The binder covers a patch of the response regulator receiver domain-containing protein from Ohtaekwangia koreensis, where one face of a helix runs alongside a loop. Leucines and a valine form a nonpolar center, with aspartates and lysines around the rim.

The target sequence, which may be a single domain of the protein: MNQSTRHSFGNKLNEYSLHTRPMDHKKKILIADDDEDVLLLLRKILHDNGFEVQCLRNANTIVDGMSEWPDLFILNKEMAVIDGIAICKYPKLHKVASNIPIVMISGVDCQQKAKAAGVDCFIEKPLDTTKLLEAINHCLFVPH

The starting design, a 64-residue minibinder: PLSPFPGFDSETDYLLYLTTRKARRFRRTGDENDLWLLRGFAKEVPQDRPDPRFDPVFALLAAQ

All structures and binding changes here come from a model's predictions, and none is measured. Each candidate makes one substitution in the baseline, the best design so far, and is compared with it.

What does W36S do to predicted binding? W36, on the binder's second helix, lies against target L41, L42 and L127 and hydrogen-bonds to T129. The candidate ranks far worse than the starting design, and the model cannot place it on the target with confidence. Serine is probably much too small and polar to cover the three leucines as the indole ring does.

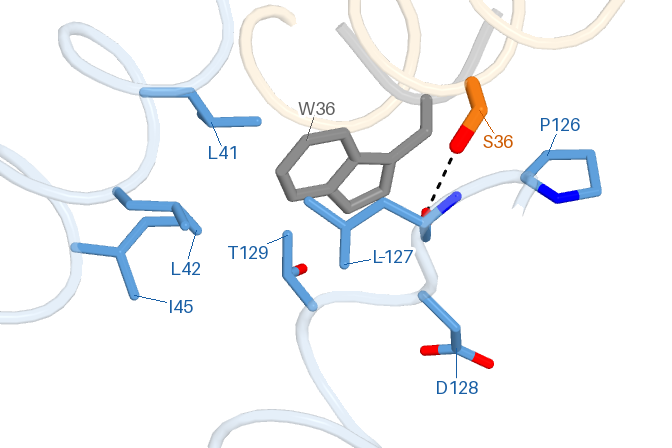
W36S is shown with the old side chain in gray, the new one in orange and target residues, including L41, L42, L127 and T129, in blue. Here and below, any dashes link polar atoms that lie close in one sampled model; the text follows the consensus of the predictions, so the two can differ.

How does L37E fare, given that binder L37, also on the second helix, rests on target D37, V38 and L41? It brings a large predicted loss, and no reliable binding arrangement emerges. A likely reason is that glutamate puts a negative charge against nonpolar side chains and beside the already negative target D37.

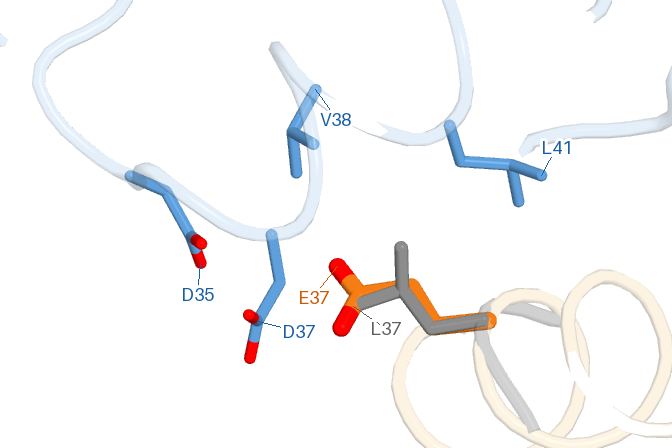
L37E is laid onto the earlier design's pose, beside target D35, D37, V38 and L41.

What follows from W36R, which exchanges the binder tryptophan on the target's three leucines for another long side chain? The candidate underperforms badly in silico, and its position on the target is uncertain. Arginine has reach and can donate hydrogen bonds, but its charged tip is presumably costly to bury among leucines.

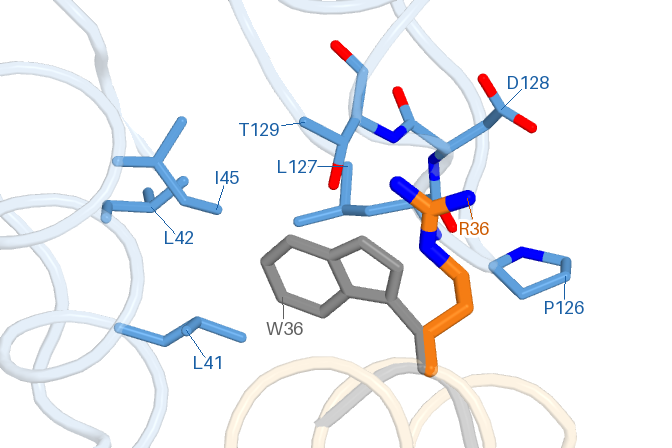
W36R is overlaid on the earlier pose, near target L41, L42, L127 and T129.

Binder E44, on the second helix, forms a salt bridge with target K44 but also sits near the like charge of target D48, so what is the net effect of E44V? Predicted affinity is much lower, and the model settles on no trustworthy complex. Valine removes both the attraction and the repulsion, which suggests that the pairing with K44 matters more.

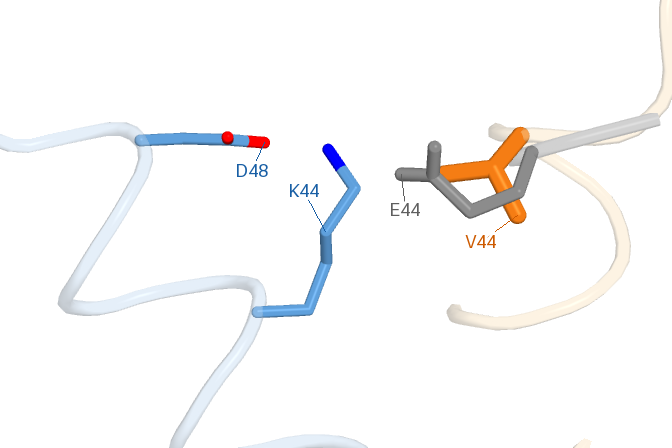
E44V is placed on the earlier pose, next to target K44 and D48.

What happens with G40W, at a second-helix position where the binder's glycine only grazes target L41? By the model, this candidate is far less likely to bind. The new tryptophan reaches target L41, L42, I45, L127 and D128 and hydrogen-bonds to T129, but the binder shifts. Binder P4 now meets target H47, and binder F5 and E11 meet K44, while binder E32 and N33 lose their packing against the target loop at K125 and P126. The ring seems to compete for the surface that W36 already covers, so its contacts come at the expense of the original fit.

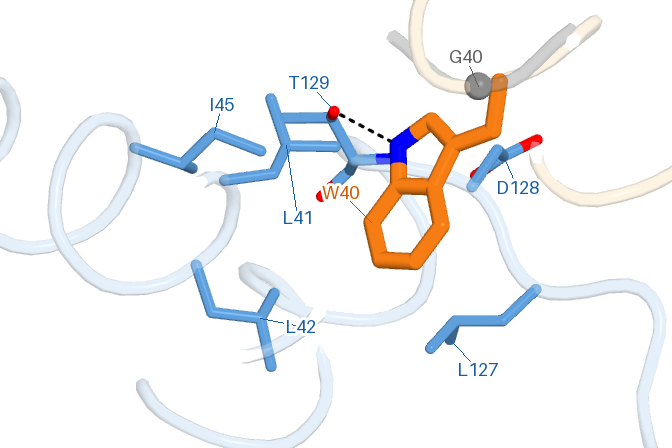
G40W appears with the old binder laid onto the new pose, among target L41, L42, I45, L127, D128 and T129.

Where does E44R rank, reversing the charge of the binder glutamate that pairs with target K44 near D48? It ranks far below the baseline. The arginine still lies against K44 and forms a salt bridge with D48, while binder N33 loses contact with target P126. Together with E44V, this suggests that the position needs a negative partner for K44, and that a bridge to D48 is no replacement.

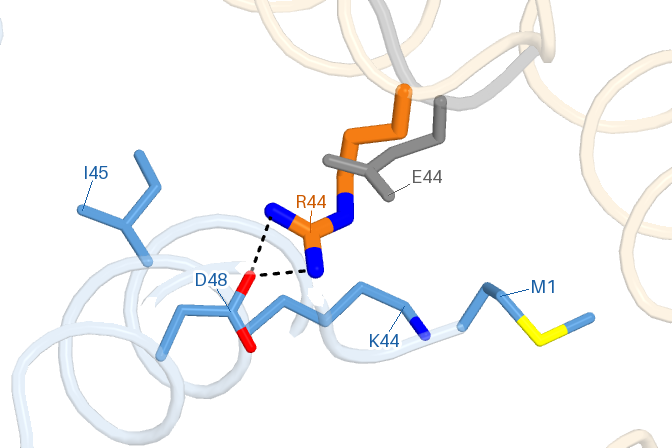
E44R is shown with target K44, I45 and D48.

What comes of P1A, in the binder's opening loop, where the proline makes no lasting contact with the target? Predicted affinity is essentially unchanged, and the starting design remains the baseline. Alanine just brushes target K44, probably too lightly to matter.

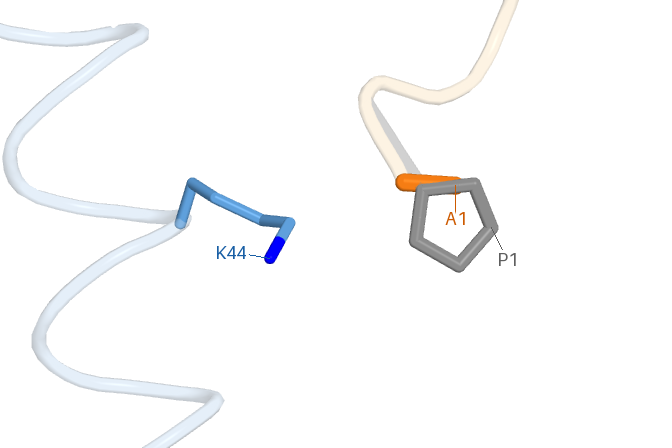
P1A is shown beside target K44.

How does the model treat G40Y, which puts tyrosine where the binder's glycine skims target L41? The result is a large predicted loss, with no dependable placement of the binder. As with tryptophan, the ring probably needs more room than exists where the second helix approaches the target.

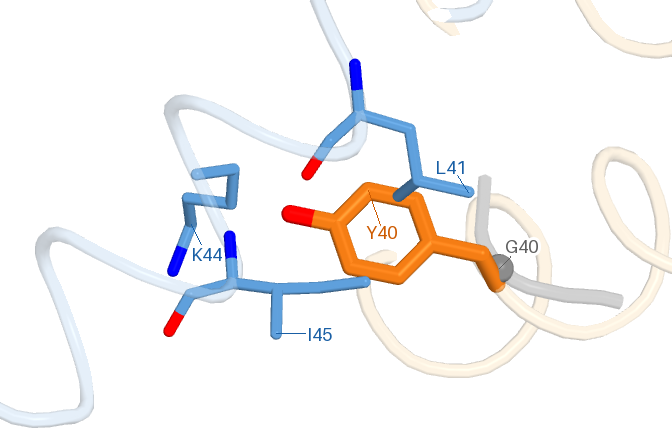
G40Y is laid onto the earlier pose, near target L41, K44 and I45.

Binder N33, on the second helix, touches target K125 and P126 and hydrogen-bonds to the backbone of L127, so what does N33Q change? This candidate outperforms the starting design in silico and becomes the baseline. Glutamine keeps the K125 contact and the backbone hydrogen bond, though not the P126 contact in this structure. Its extra methylene may let the amide reach the loop more comfortably, but the contacts alone do not explain the gain.

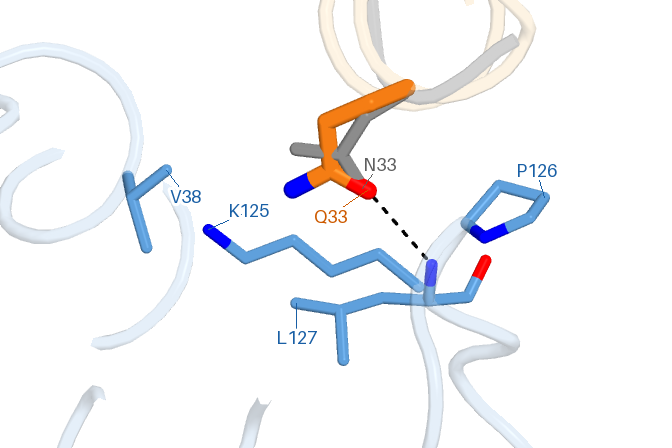
N33Q is shown with target V38, K125, P126 and L127.

What is the effect of Q33E, which swaps the binder amide touching target K125 and the L127 backbone for a carboxylate of similar shape? Predicted affinity falls steeply. Glutamate forms a salt bridge with K125, but it loses the backbone hydrogen bond and comes close to the negative target D35. Those costs apparently outweigh the new ion pair, so a charge is best judged against all its neighbors.

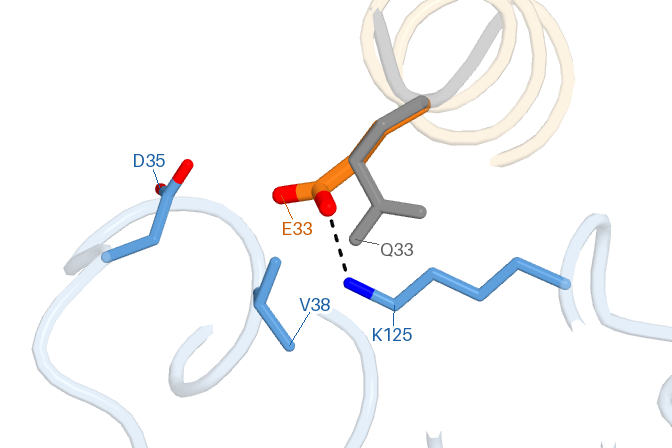
Q33E appears with the old binder laid onto the new pose, beside target D35, V38 and K125.

How does L37Y compare with the baseline, whose leucine sits against target D37, V38 and L41? It ranks far worse, and the model finds no convincing way to seat it. Tyrosine is longer and more rigid than leucine and ends in a polar hydroxyl, so it may not fit this closely packed spot.

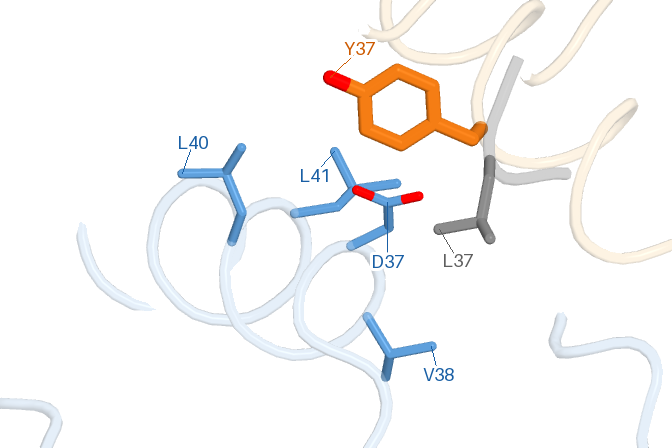
L37Y is overlaid on the earlier pose, with target D37, V38, L40 and L41.

Binder K22, on the first helix, lies against target D37 and forms a salt bridge with it, so what results from K22A? The substitution gives a predicted gain and joins N33Q in the baseline. Alanine has no persistent contact with the target, but binder R25 now forms salt bridges with both target D35 and D37. Meanwhile, binder L2 and Y14 come away from target L40. Lysine may have been crowding R21 and R25 around a single aspartate, and its removal would then free R25 to engage two.

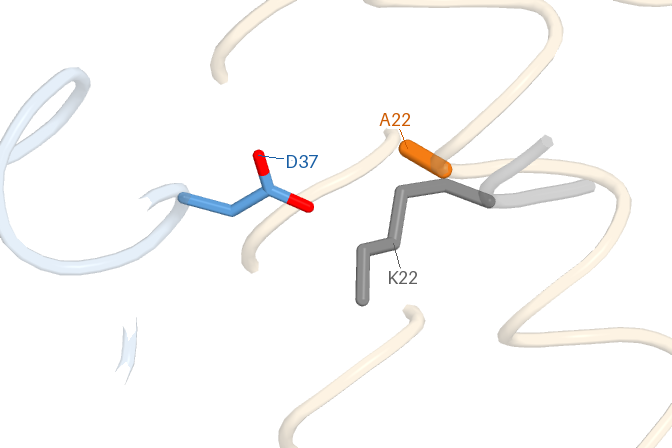
K22A is shown next to target D37.

What does W36R do in this new baseline, where the binder's tryptophan still covers target L41, L42 and L127 and bonds to T129? The model again finds the candidate far less likely to bind and cannot assign it a clear position. The salt bridges from R25 apparently cannot make up for losing the ring at the nonpolar center.

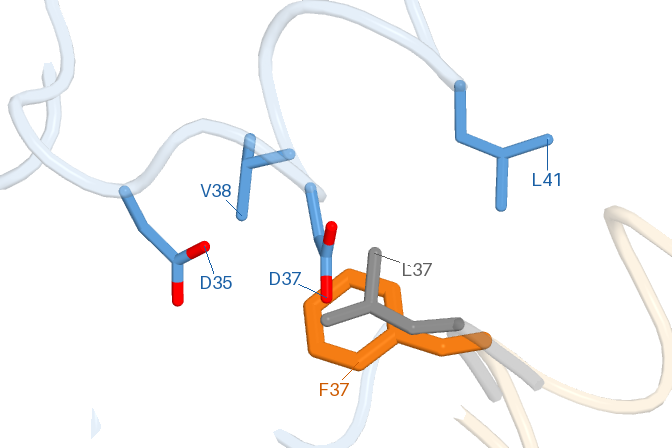
W36R is shown among target L41, L42, I45, L127 and T129.

How does L37F perform, offering target D37, V38 and L41 a purely nonpolar ring in place of the binder's leucine? It underperforms by a wide margin in silico, with no well-defined complex. Since phenylalanine lacks tyrosine's hydroxyl and also fares poorly, the bulk or flat shape of the ring is the likelier problem for both.

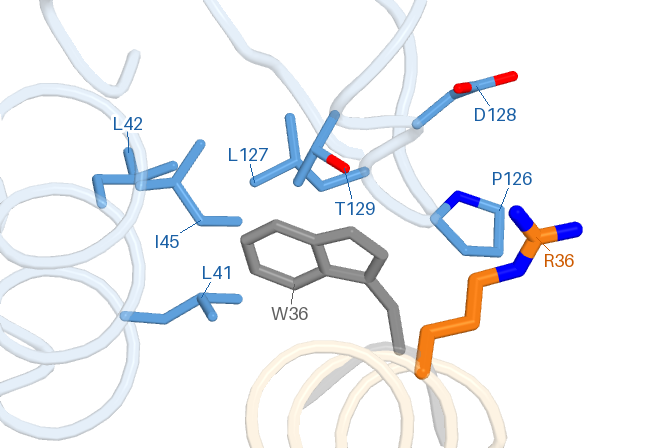
L37F is shown with target D35, D37, V38 and L41.

In the current baseline, binder Q33 touches both target K125 and P126 and bonds to the L127 backbone, so where does Q33M land? It ranks about level, and glutamine stays. Methionine gives up the hydrogen bond but nestles against target V38, K125, P126 and L127. The broader nonpolar contact plausibly compensates, suggesting that a flexible, uncharged chain of this length matters more than the amide itself.

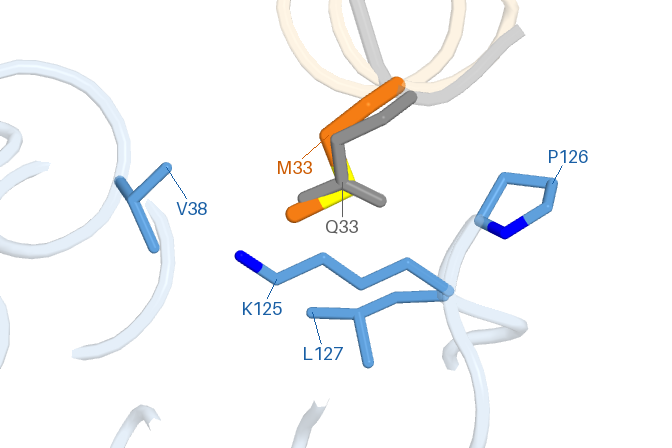
Q33M is shown beside target V38, K125, P126 and L127.

What about Q33Y, which replaces that same binder glutamine along target K125, P126 and L127? Predicted affinity is far lower. The binder moves, and tyrosine keeps only the K125 contact, with no bond to the L127 backbone. A stiff ring probably cannot follow the loop as glutamine and methionine do.

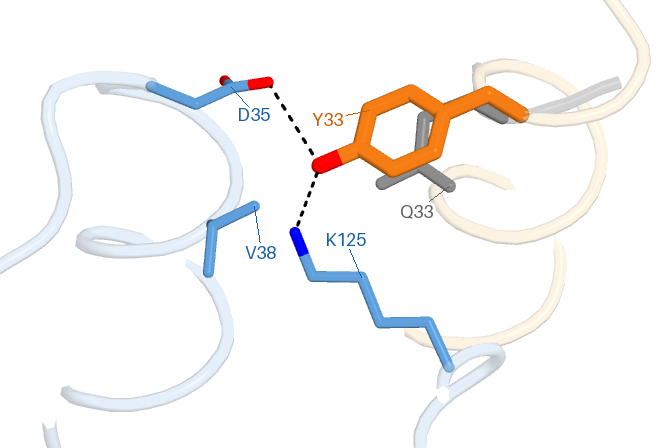
Q33Y appears with the old binder laid onto the new pose, near target D35, V38 and K125.

With N33Q and K22A in place, how does L37E affect a binder whose leucine still meets target D37, V38 and L41? The predicted loss is large once more, and the bound arrangement is unresolved. A buried carboxylate beside an aspartate seems just as unwelcome in this background.

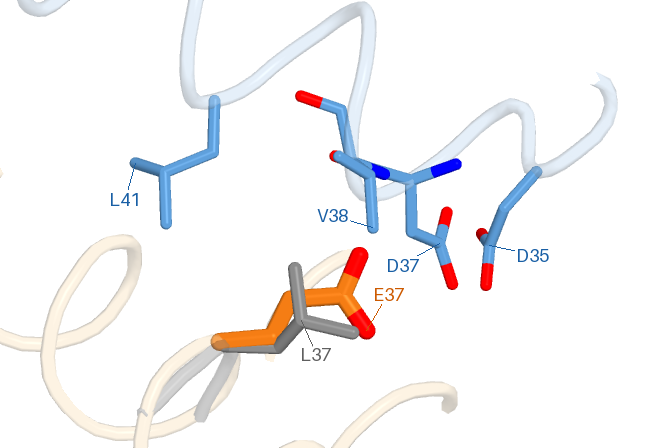
L37E is placed on the earlier pose, alongside target D35, D37, V38 and L41.

What is the outcome of G40A, which adds one methyl group where the binder's glycine lightly touches target L41? The candidate ranks far worse. Alanine presses on L41 and the binder repositions. Binder E11 gains a salt bridge with target K44 but nears the like charge of D48, binder E32 and Q33 leave target P126, and Q33 loses its bond to the L127 backbone. All three substitutions at G40 point to a helix that lies too close to the target to accommodate a side chain there.

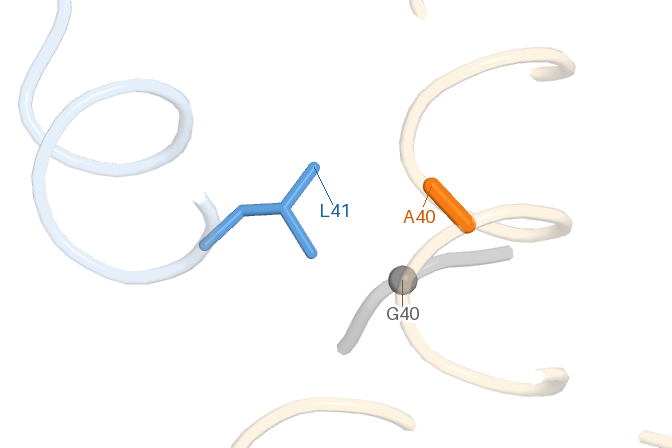
G40A is shown against target L41.

What difference does S3P make in the binder's opening loop, where serine has no consistent contact with the target? Predicted binding is about the same, so the substitution is not carried forward. The binder's placement shifts, and proline makes only glancing contact with target R43. As with P1A, this position seems to contribute little to the interface.

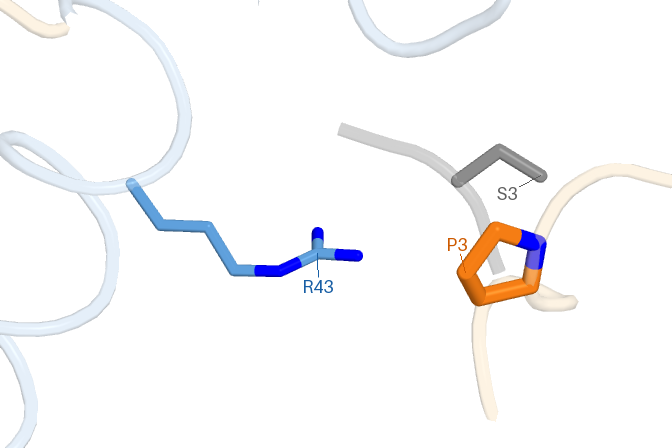
S3P appears with the old binder laid onto the new pose, near target R43.

The best design overall is N33Q/K22A, which ranks far better than the start and has a confidently predicted interface. Its sequence is: PLSPFPGFDSETDYLLYLTTRAARRFRRTGDEQDLWLLRGFAKEVPQDRPDPRFDPVFALLAAQ

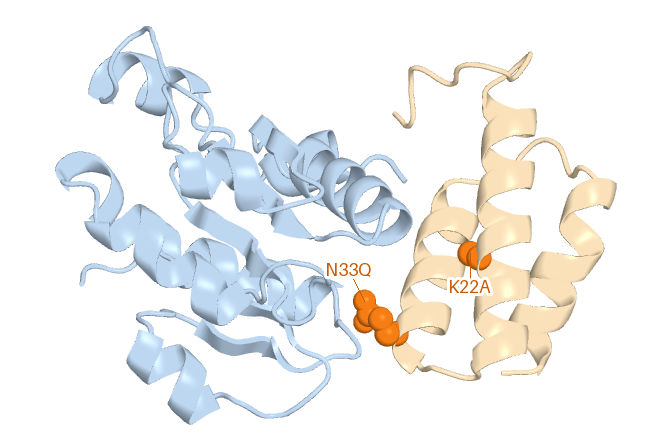
The whole final complex is shown with the target in pale blue, the binder in pale orange and the side chains changed by N33Q/K22A as orange spheres.

Against this target, the predictions favor a helix laid closely across the nonpolar center. Binder W36 supplies a large ring for target L41, L42 and L127, plus a hydrogen bond to T129, and neither serine nor arginine replaces it. Binder position 37 favors leucine over aromatic or acidic side chains, and position 40 favors glycine, with even alanine disrupting the fit. Binder F41 completes this core against target D37, L40 and L41, although no candidate tests it.

At the rim, the model prefers a flexible, uncharged side chain at binder position 33, either glutamine or methionine, to follow the target loop from K125 to L127. It also favors glutamate at binder position 44 opposite target K44, and alanine over lysine at binder position 22, leaving R21 to pair with target D37 and R25 with both D35 and D37. The changes to avoid, by these predictions, are charge in the nonpolar core, rings at binder positions 33, 37 and 40, and new contacts or salt bridges that cost the binder its hold on the target loop or its pairing with K44.